Interviewer: The target is a glutaredoxin domain-containing protein from Dietzia: MRIIMATTATCSVCPHVMKQLDKRGITYEAIDVTVDEAMRDLMVNQLGRLQAPAFVLLDGDDIATATVLDHCGSYDKSRLLDWQSQLAQTAA

The starting nanobody is: EVQLQASGGGLVQAGGSLRLSCAASRSISSLFQAGWYRQAPGKQRELVASILIGDFLNYPDSVKGRFAISRDNAENTVYLQMNSLKPEDTAVYYCNTEDHDANDFWGQGTQVTVSS

The two are predicted to dock like this:
């Protein structure tokens, strides 16, 4: 399982959200949807997440074929903390 | 340290409106995030609305278009306007703030009950 943060170069709040995630010890990957076509298709066309930041919990390495376990818009810290707890249990 | 006082809850019929207020003991303009969460019996606490630095707003799909968060920096107060209320909105509503070090501060809850 992996947590992906969908970003853009123009998202002014995204660097600030990343700092808060880092302080909370949340393990995530930031992917810019303007340069990653598979990530853009997933977030925009499949999940309807039209604004950065947005988050997805994936099961699988290939974004185009991975199973979407959950997703949220923007900074939903209670959901992100729950996802991080699931990652920690799986790694054990 | 941030002390938060939430008020404005109550009983309302479905389709009605309520406005919640959360007064903070220090400036809310210096915080990373202020927001509202709710918890119904037997369920986990969930986000209802948040406002981040730069006035970036966030709503879950379940309330989008019905609820509006706002703030008054002069009064150090965060508001939640709740319209088109449904019985499933029944919960204890909590005000929350987060500082730039990811420390959370929680107010006491205020009960919102929506009758059919």
């Amino acid at each position: 399982m992996r947590i992906i943060m969908a970003t853009t170069a123009t998202c002014s709040v995204c660097p600030h959200v990343m700092k808060q995630l880092d302080k909370r010890g949340i393990t995530y990957e930031a992917i810019d949807v303007t340069v990653d076509e598979a990530m853009r298709d997933l977030m925009v066309n499949q999940l309807g997440r039209l604004q950065a930041p947005a988050f997805v919990l994936l099961d699988g390495d290939d974004i185009a074929t991975a199973t979407v376990l959950d997703h949220c818009g923007s900074y939903d810290k209670s959901r992100l903390l729950d996802w991080q707890s699931q990652l920690a249990q799986t790694a054990a | 340290e941030v002390q938060l006082q939430a008020s404005g809850g109550g009983l309302v019929q479905a389709g009605g409106s309520l406005r919640l207020s959360c007064a903070a003991s220090r400036s809310i303009s210096s915080l990373f995030q202020a927001g509202w969460y709710r918890q119904a019996p037997g369920k986990q606490r969930e986000l209802v609305a948040s406002i981040l630095i730069g006035d970036f707003l966030n709503y879950p799909d379940s309330v989008k278009g019905r609820f509006a968060i706002s703030r008054d920096n002069a009064e150090n107060t965060v508001y939640l306007q709740m319209n088109s209320l449904k019985p499933e909105d029944t919960a204890v509503y909590y005000c929350n703030t987060e500082d730039h070090d990811a420390n959370d501060f929680w107010g006491q809850g205020t009960q919102v009950t929506v009758s059919s």

Designer: All structures and binding effects here are computed estimates, and none has been tested experimentally.

Interviewer: Numbering sequentially along each chain, the first trial is H100->D in the binder's CDR3. What happens?

Designer: It ranks about the same as its parent, the starting design. Histidine only brushes the target's Q20 and K23, and aspartate does likewise, so the added negative charge seems to find no firm partner. The mutation is not kept.

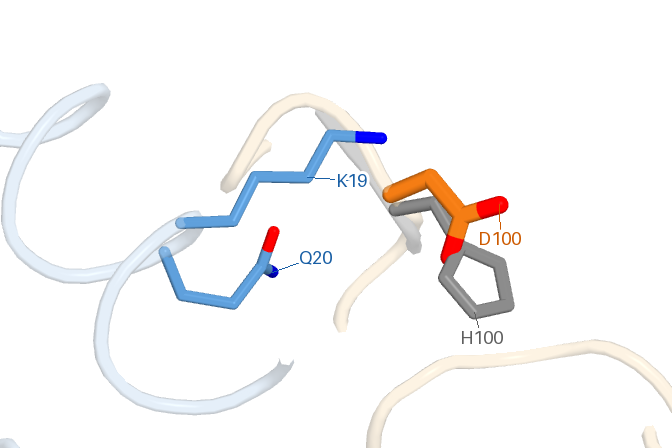
Binder mutation H100->D near target K19 and Q20, with the old side chain gray, the new one orange and target residues blue. In every panel, a dashed line is a polar contact in that particular model; a bond that most other predictions lack is treated as absent in the text.

Interviewer: What about F56->Y in CDR2 with D104->F in CDR3?

Designer: That ranks far worse. In the parent, F56 rests against the target's V13, Q51 and P53, while D104 forms salt bridges with its R24 and K77. The variant cannot be placed reliably. Losing the acid is a plausible cause, though the added hydroxyl at 56 could also matter.

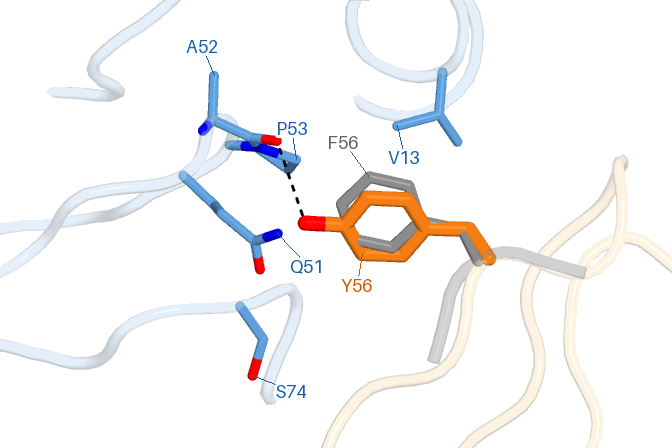
Binder mutation F56->Y with target V13, Q51 and P53.

Interviewer: And S50->N in CDR2 with E98->Q in CDR3?

Designer: The result is a far poorer predicted binder. S50 only grazes target Y75, but E98 hydrogen-bonds to target Q20 and Y75 and pairs with the charges of R24 and K77. Glutamine has a similar shape without the charge, which may explain the drop. However, the variant has no dependable pose, and S50->N may contribute.

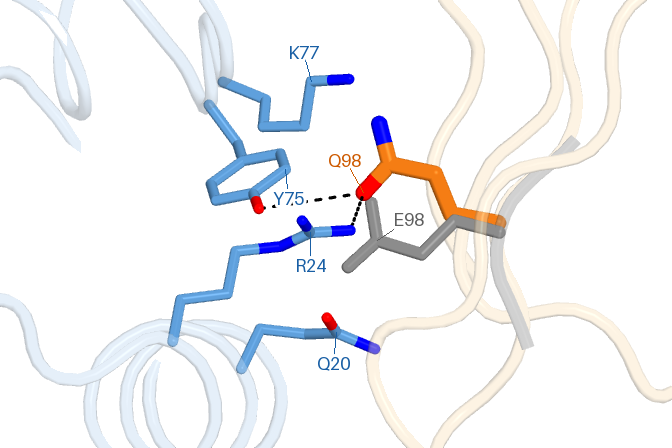
Binder mutation E98->Q among target Q20, R24, Y75 and K77.

Interviewer: How does Q33->I in CDR1 fare alongside I53->K in CDR2?

Designer: It ranks worse. Position 33 trades a hydrogen bond to target K77 for packing against Y75, while lysine at 53 still lies against target H16. The binder's Y37 also loses contact with K77. New contacts from binder N58 to the target's G73 backbone, and from D104 to K77, apparently do not compensate.

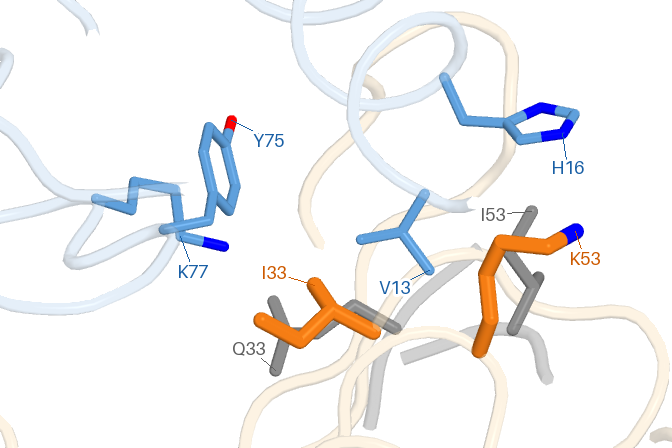
Binder mutations Q33->I and I53->K with target V13, H16, Y75 and K77.

Interviewer: What comes of L52->Y in CDR2 and A102->E in CDR3?

Designer: A far poorer predicted binder. The parent's L52 touches target V13, and A102 sits against target R24. Both replacements are larger and more polar, so they may not fit, however attractive glutamate beside arginine sounds. Without a trustworthy pose, that remains a guess.

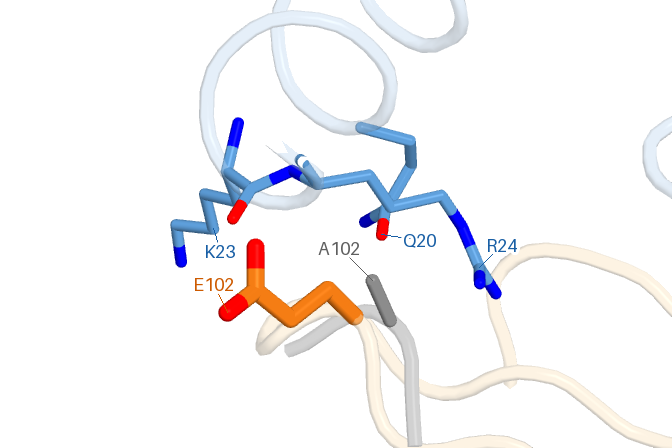
Binder mutation A102->E near target Q20, K23 and R24.

Interviewer: Next is S50->P with D99->Q in CDR3.

Designer: This ranks far worse too, and its placement is uncertain. D99 hydrogen-bonds to target Q20 through its backbone, which glutamine could in principle preserve. Proline might distort the strand at 50, or the aspartate might help shape CDR3, but the contacts do not settle it.

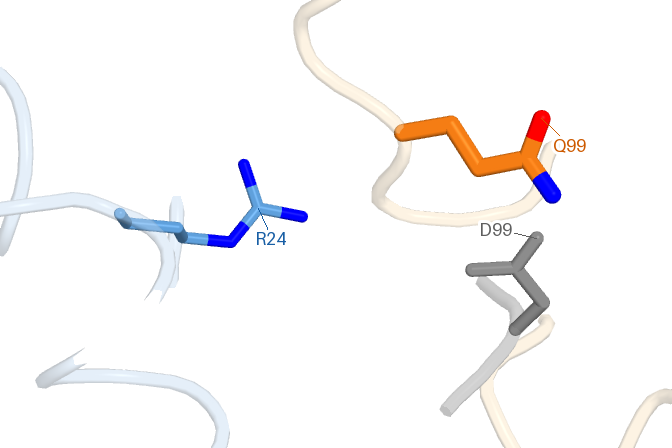
Binder mutation D99->Q near target R24, with the variant laid onto the parent's pose.

Interviewer: What does D101->H do on its own in CDR3?

Designer: The ranking is essentially unchanged, so the parent stays. The salt bridge to target K23 gives way to glancing contact with Q20 and K23, and binder Q33 loses its bond to target K77. Meanwhile, the binder's H100 backbone bonds to K23, and its Q44 and D104 pack against target D82 and K77 respectively. That salt bridge appears replaceable.

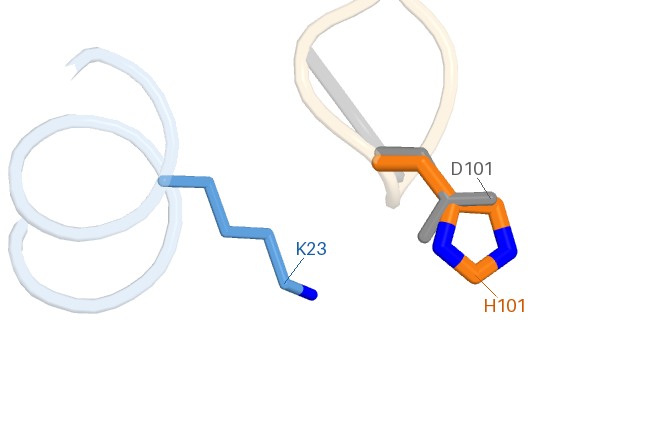
Binder mutation D101->H beside target K23.

Interviewer: And E98->L alone?

Designer: It is a far poorer predicted binder, with no reliable pose. Leucine cannot reproduce glutamate's hydrogen bonds to target Q20 and Y75 or its salt bridges to R24 and K77. This trial isolates position 98, and it suggests that this basic, polar patch favors a carboxylate.

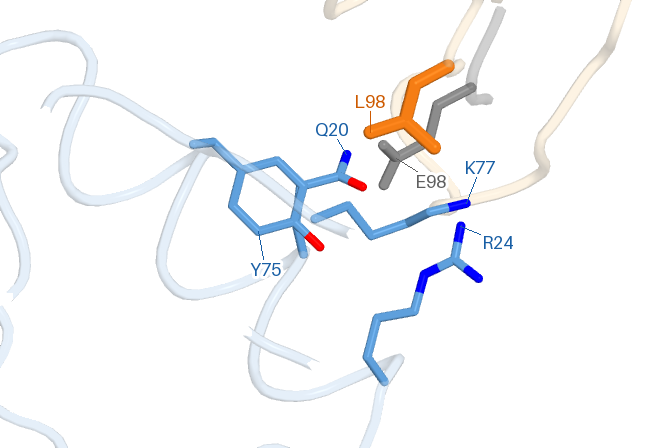
Binder mutation E98->L among target Q20, R24, Y75 and K77.

Interviewer: How about D101->P together with D104->E?

Designer: The pair ranks far worse and yields no convincing complex. The parent's D101 pairs with target K23, and D104 with R24 and K77. Since histidine is tolerated at 101, losing that charge seems an insufficient explanation. Proline may bend the loop unfavorably, or the longer acid at 104 may sit poorly.

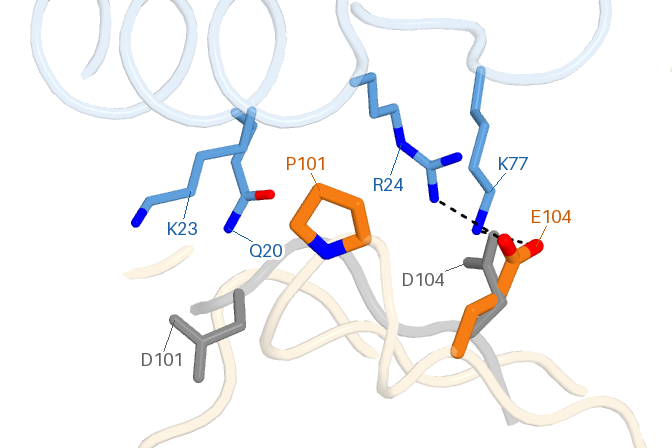
Binder mutations D101->P and D104->E with target Q20, K23, R24 and K77.

Interviewer: What happens with Q33->E in CDR1 and G54->L in CDR2?

Designer: That is a better predicted binder, and it becomes the parent. E33 turns the hydrogen bond with target K77 into a salt bridge and leans on Y75. Leucine reaches target S12, where glycine has no lasting contact. Binder L52 shifts from target V13 to Y75, N58 bonds to the Y75 backbone, and the H100 backbone bonds to target K23. Both charge pairing and added packing could help, and their shares cannot be separated.

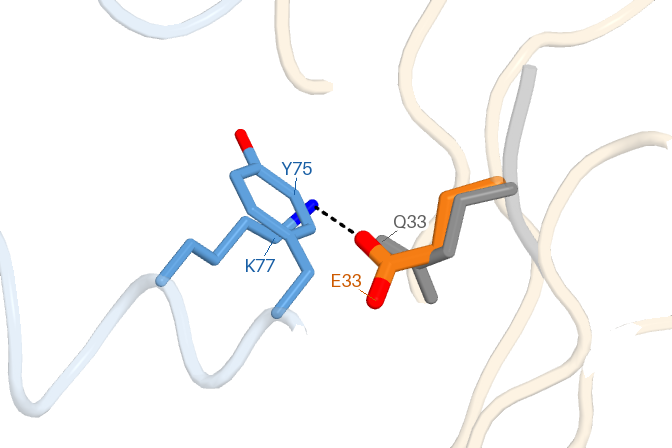
Binder mutation Q33->E beside target Y75 and K77.

Interviewer: From that parent, what do I53->S and L54->D do?

Designer: They make it rank worse. I53 lies against target H16 and L54 against S12, whereas neither polar replacement holds a consistent contact. Binder N58 also loses its bond to the target's Y75 backbone. The loss of CDR2 packing probably accounts for the decline.

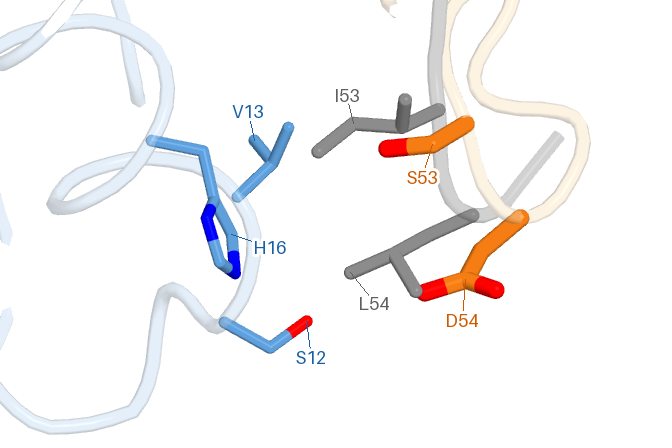
Binder mutations I53->S and L54->D near target S12, V13 and H16.

Interviewer: And L31->M in CDR1, combined with H100->D?

Designer: This ranks better, and both mutations are carried forward. The contacts do not explain why. Neither residue at 31 engages the target steadily, and position 100 exchanges its backbone bond to target K23 for light contact with K19, Q20 and K23. H100->D alone is neutral in the starting design, but the parent differs here, so the methionine cannot simply take the credit.

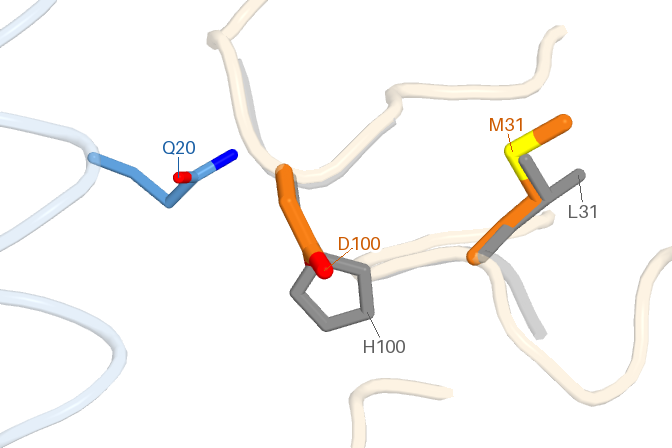
Binder mutations H100->D and L31->M, shown with target Q20.

Interviewer: What about N58->Q in CDR2?

Designer: It gives a better predicted binder, which becomes the new parent. Glutamine keeps the contact with target S74 and the hydrogen bond to the Y75 backbone, and adds packing against Y75. Its extra methylene probably improves the reach. In the binder's framework, Q44 now meets target D82, and the L47 backbone bonds to target D76.

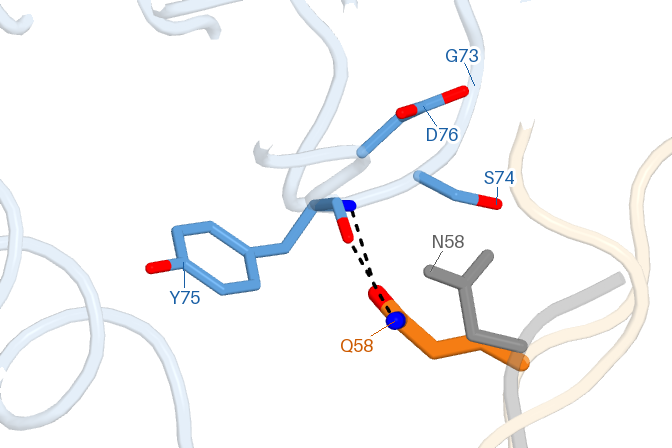
Binder mutation N58->Q along target G73, S74, Y75 and D76.

Interviewer: How does E33->Y compare?

Designer: It ranks far worse. Tyrosine lies against target Y75 and K77, but the salt bridge is gone. Framework contacts go too: binder Y37 with target K77, Q44 with D82, and the L47 backbone bond to D76. Aromatic packing seems a poor substitute for the charge, and the ring's bulk may disturb its neighbors.

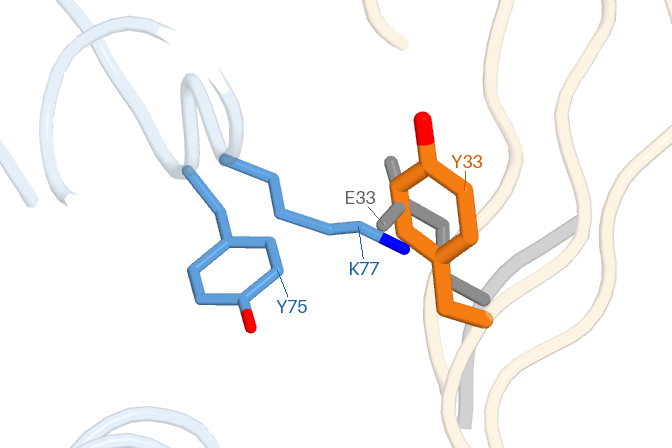
Binder mutation E33->Y beside target Y75 and K77.

Interviewer: Then I53->P in CDR2 with N103->Q in CDR3?

Designer: The variant ranks about level with the parent and is not adopted. Proline preserves the packing against target H16, and neither residue at 103 makes a steady contact. A backbone bond from binder D100 to target K23, which comes and goes between models, is lost. Position 53 seems able to accept another nonpolar shape.

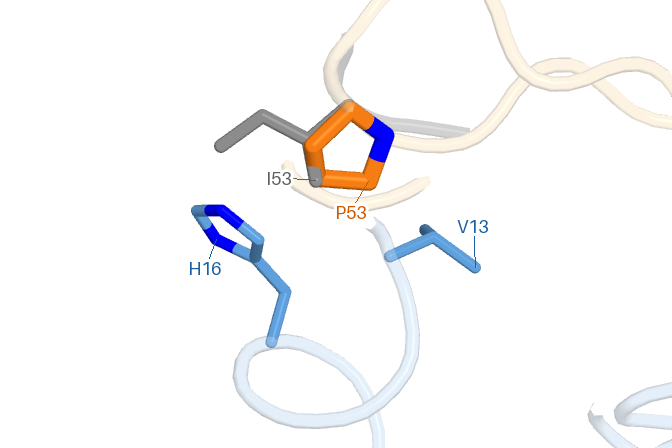
Binder mutation I53->P near target V13 and H16.

Interviewer: What is the outcome of F56->T with D104->E?

Designer: It is a poorer predicted binder. Threonine still touches target V13 but no longer reaches P53. E104 packs against target R24 and K77, yet retains a salt bridge only with R24. Binder Y37 gains a hydrogen bond to K77 and E98 gains packing there, apparently too little to offset the missing ring, the longer acid, or both.

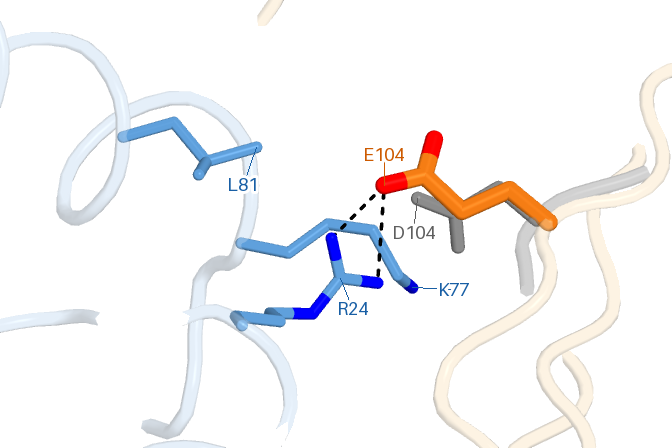
Binder mutation D104->E with target R24, K77 and L81.

Interviewer: And L52->F with A102->M?

Designer: Together they rank far worse. In this parent, L52 nestles against target V13 and Y75, and A102 against R24. The variant's position is too uncertain to read contacts from. Enlarging both residues fares badly with polar and nonpolar replacements alike, which suggests crowding at one site or both.

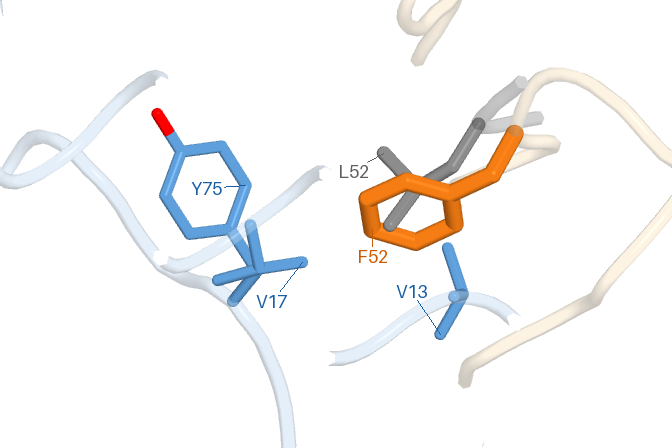
Binder mutation L52->F among target V13, V17 and Y75.

Interviewer: What about F32->T and E33->Y, side by side in CDR1?

Designer: They produce a far poorer predicted binder. F32 spans target H16, V17, Q20 and Y75, while threonine touches and hydrogen-bonds to H16 alone. Y33 again lacks the salt bridge to target K77. Binder Y37, Q44 and L52 lose packing, although D100 gains a salt bridge to target K19. Since E33->Y is very costly alone, the cost of F32->T is unclear.

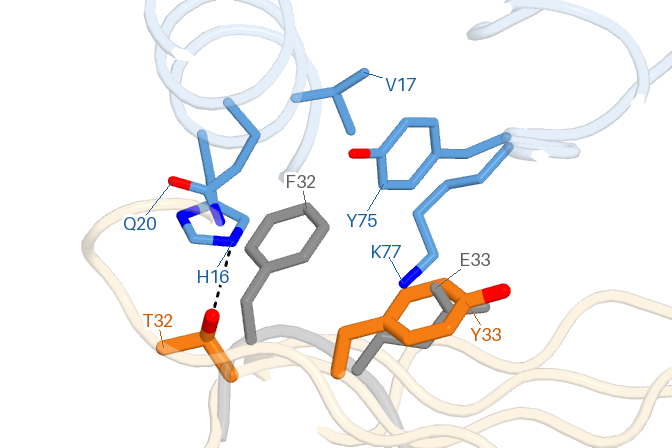
Binder mutations F32->T and E33->Y with target H16, V17, Q20, Y75 and K77.

Interviewer: How do L54->E and Q58->N fare?

Designer: They rank far worse, so the parent stands. E54 replaces packing against target S12 with a hydrogen bond. N58 keeps its bond to the target's Y75 backbone but loses the packing there. Binder I53 gains contact with target V13, while Q44 leaves target D82 and L47 loses its backbone bond to D76. Reversing N58->Q probably contributes, and the charge at 54 may add to the cost.

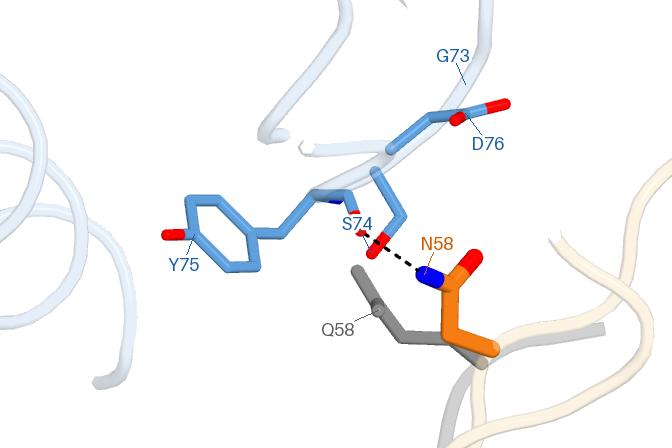
Binder mutation Q58->N along target G73, S74, Y75 and D76.

Interviewer: Which design is best overall?

Designer: The one carrying L31->M, Q33->E, G54->L, N58->Q and H100->D. It ranks far better than the start, and its interface is predicted with confidence. Its sequence is: EVQLQASGGGLVQAGGSLRLSCAASRSISSMFEAGWYRQAPGKQRELVASILILDFLQYPDSVKGRFAISRDNAENTVYLQMNSLKPEDTAVYYCNTEDDDANDFWGQGTQVTVSS

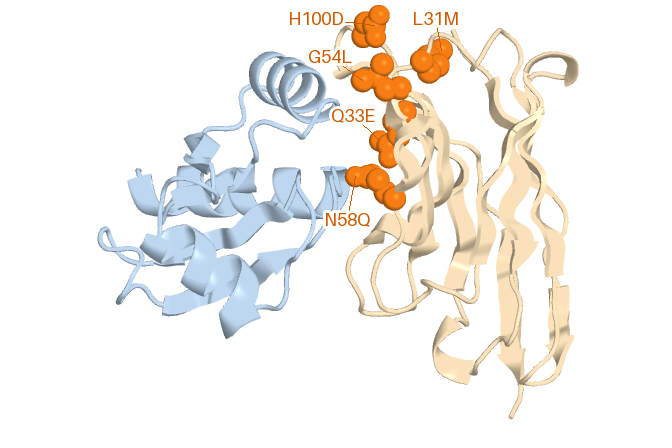
The whole final complex, with the target pale blue, the binder pale orange and side chains that differ from the start as orange spheres.

Interviewer: So what does this target want from a binder?

Designer: The predictions favor well-placed acids facing the target's R24 and K77: glutamate at binder positions 33 and 98, and aspartate at 104. Single mutations support E33 and E98, while the evidence for D104 comes from paired changes. Positions 100 and 101, near target K23, accept either histidine or aspartate in the starting design.

Beside that charged patch, they favor nonpolar packing, with binder F32 across target H16, V17 and Y75, L52 against V13 and Y75, isoleucine or proline at 53 against H16, L54 against S12, and F56 over V13 and P53. These preferences also rest on paired mutations. Glutamine at 58, supported on its own, suits the target's S74 and Y75 loop.

The predictions argue against replacing the central acids with uncharged residues, swapping the packing side chains for small polar ones, or enlarging 52 and 102 together. Proline at 50 or 101 and a longer acid at 104 also deserve caution, since each appears only in poorer predicted binders.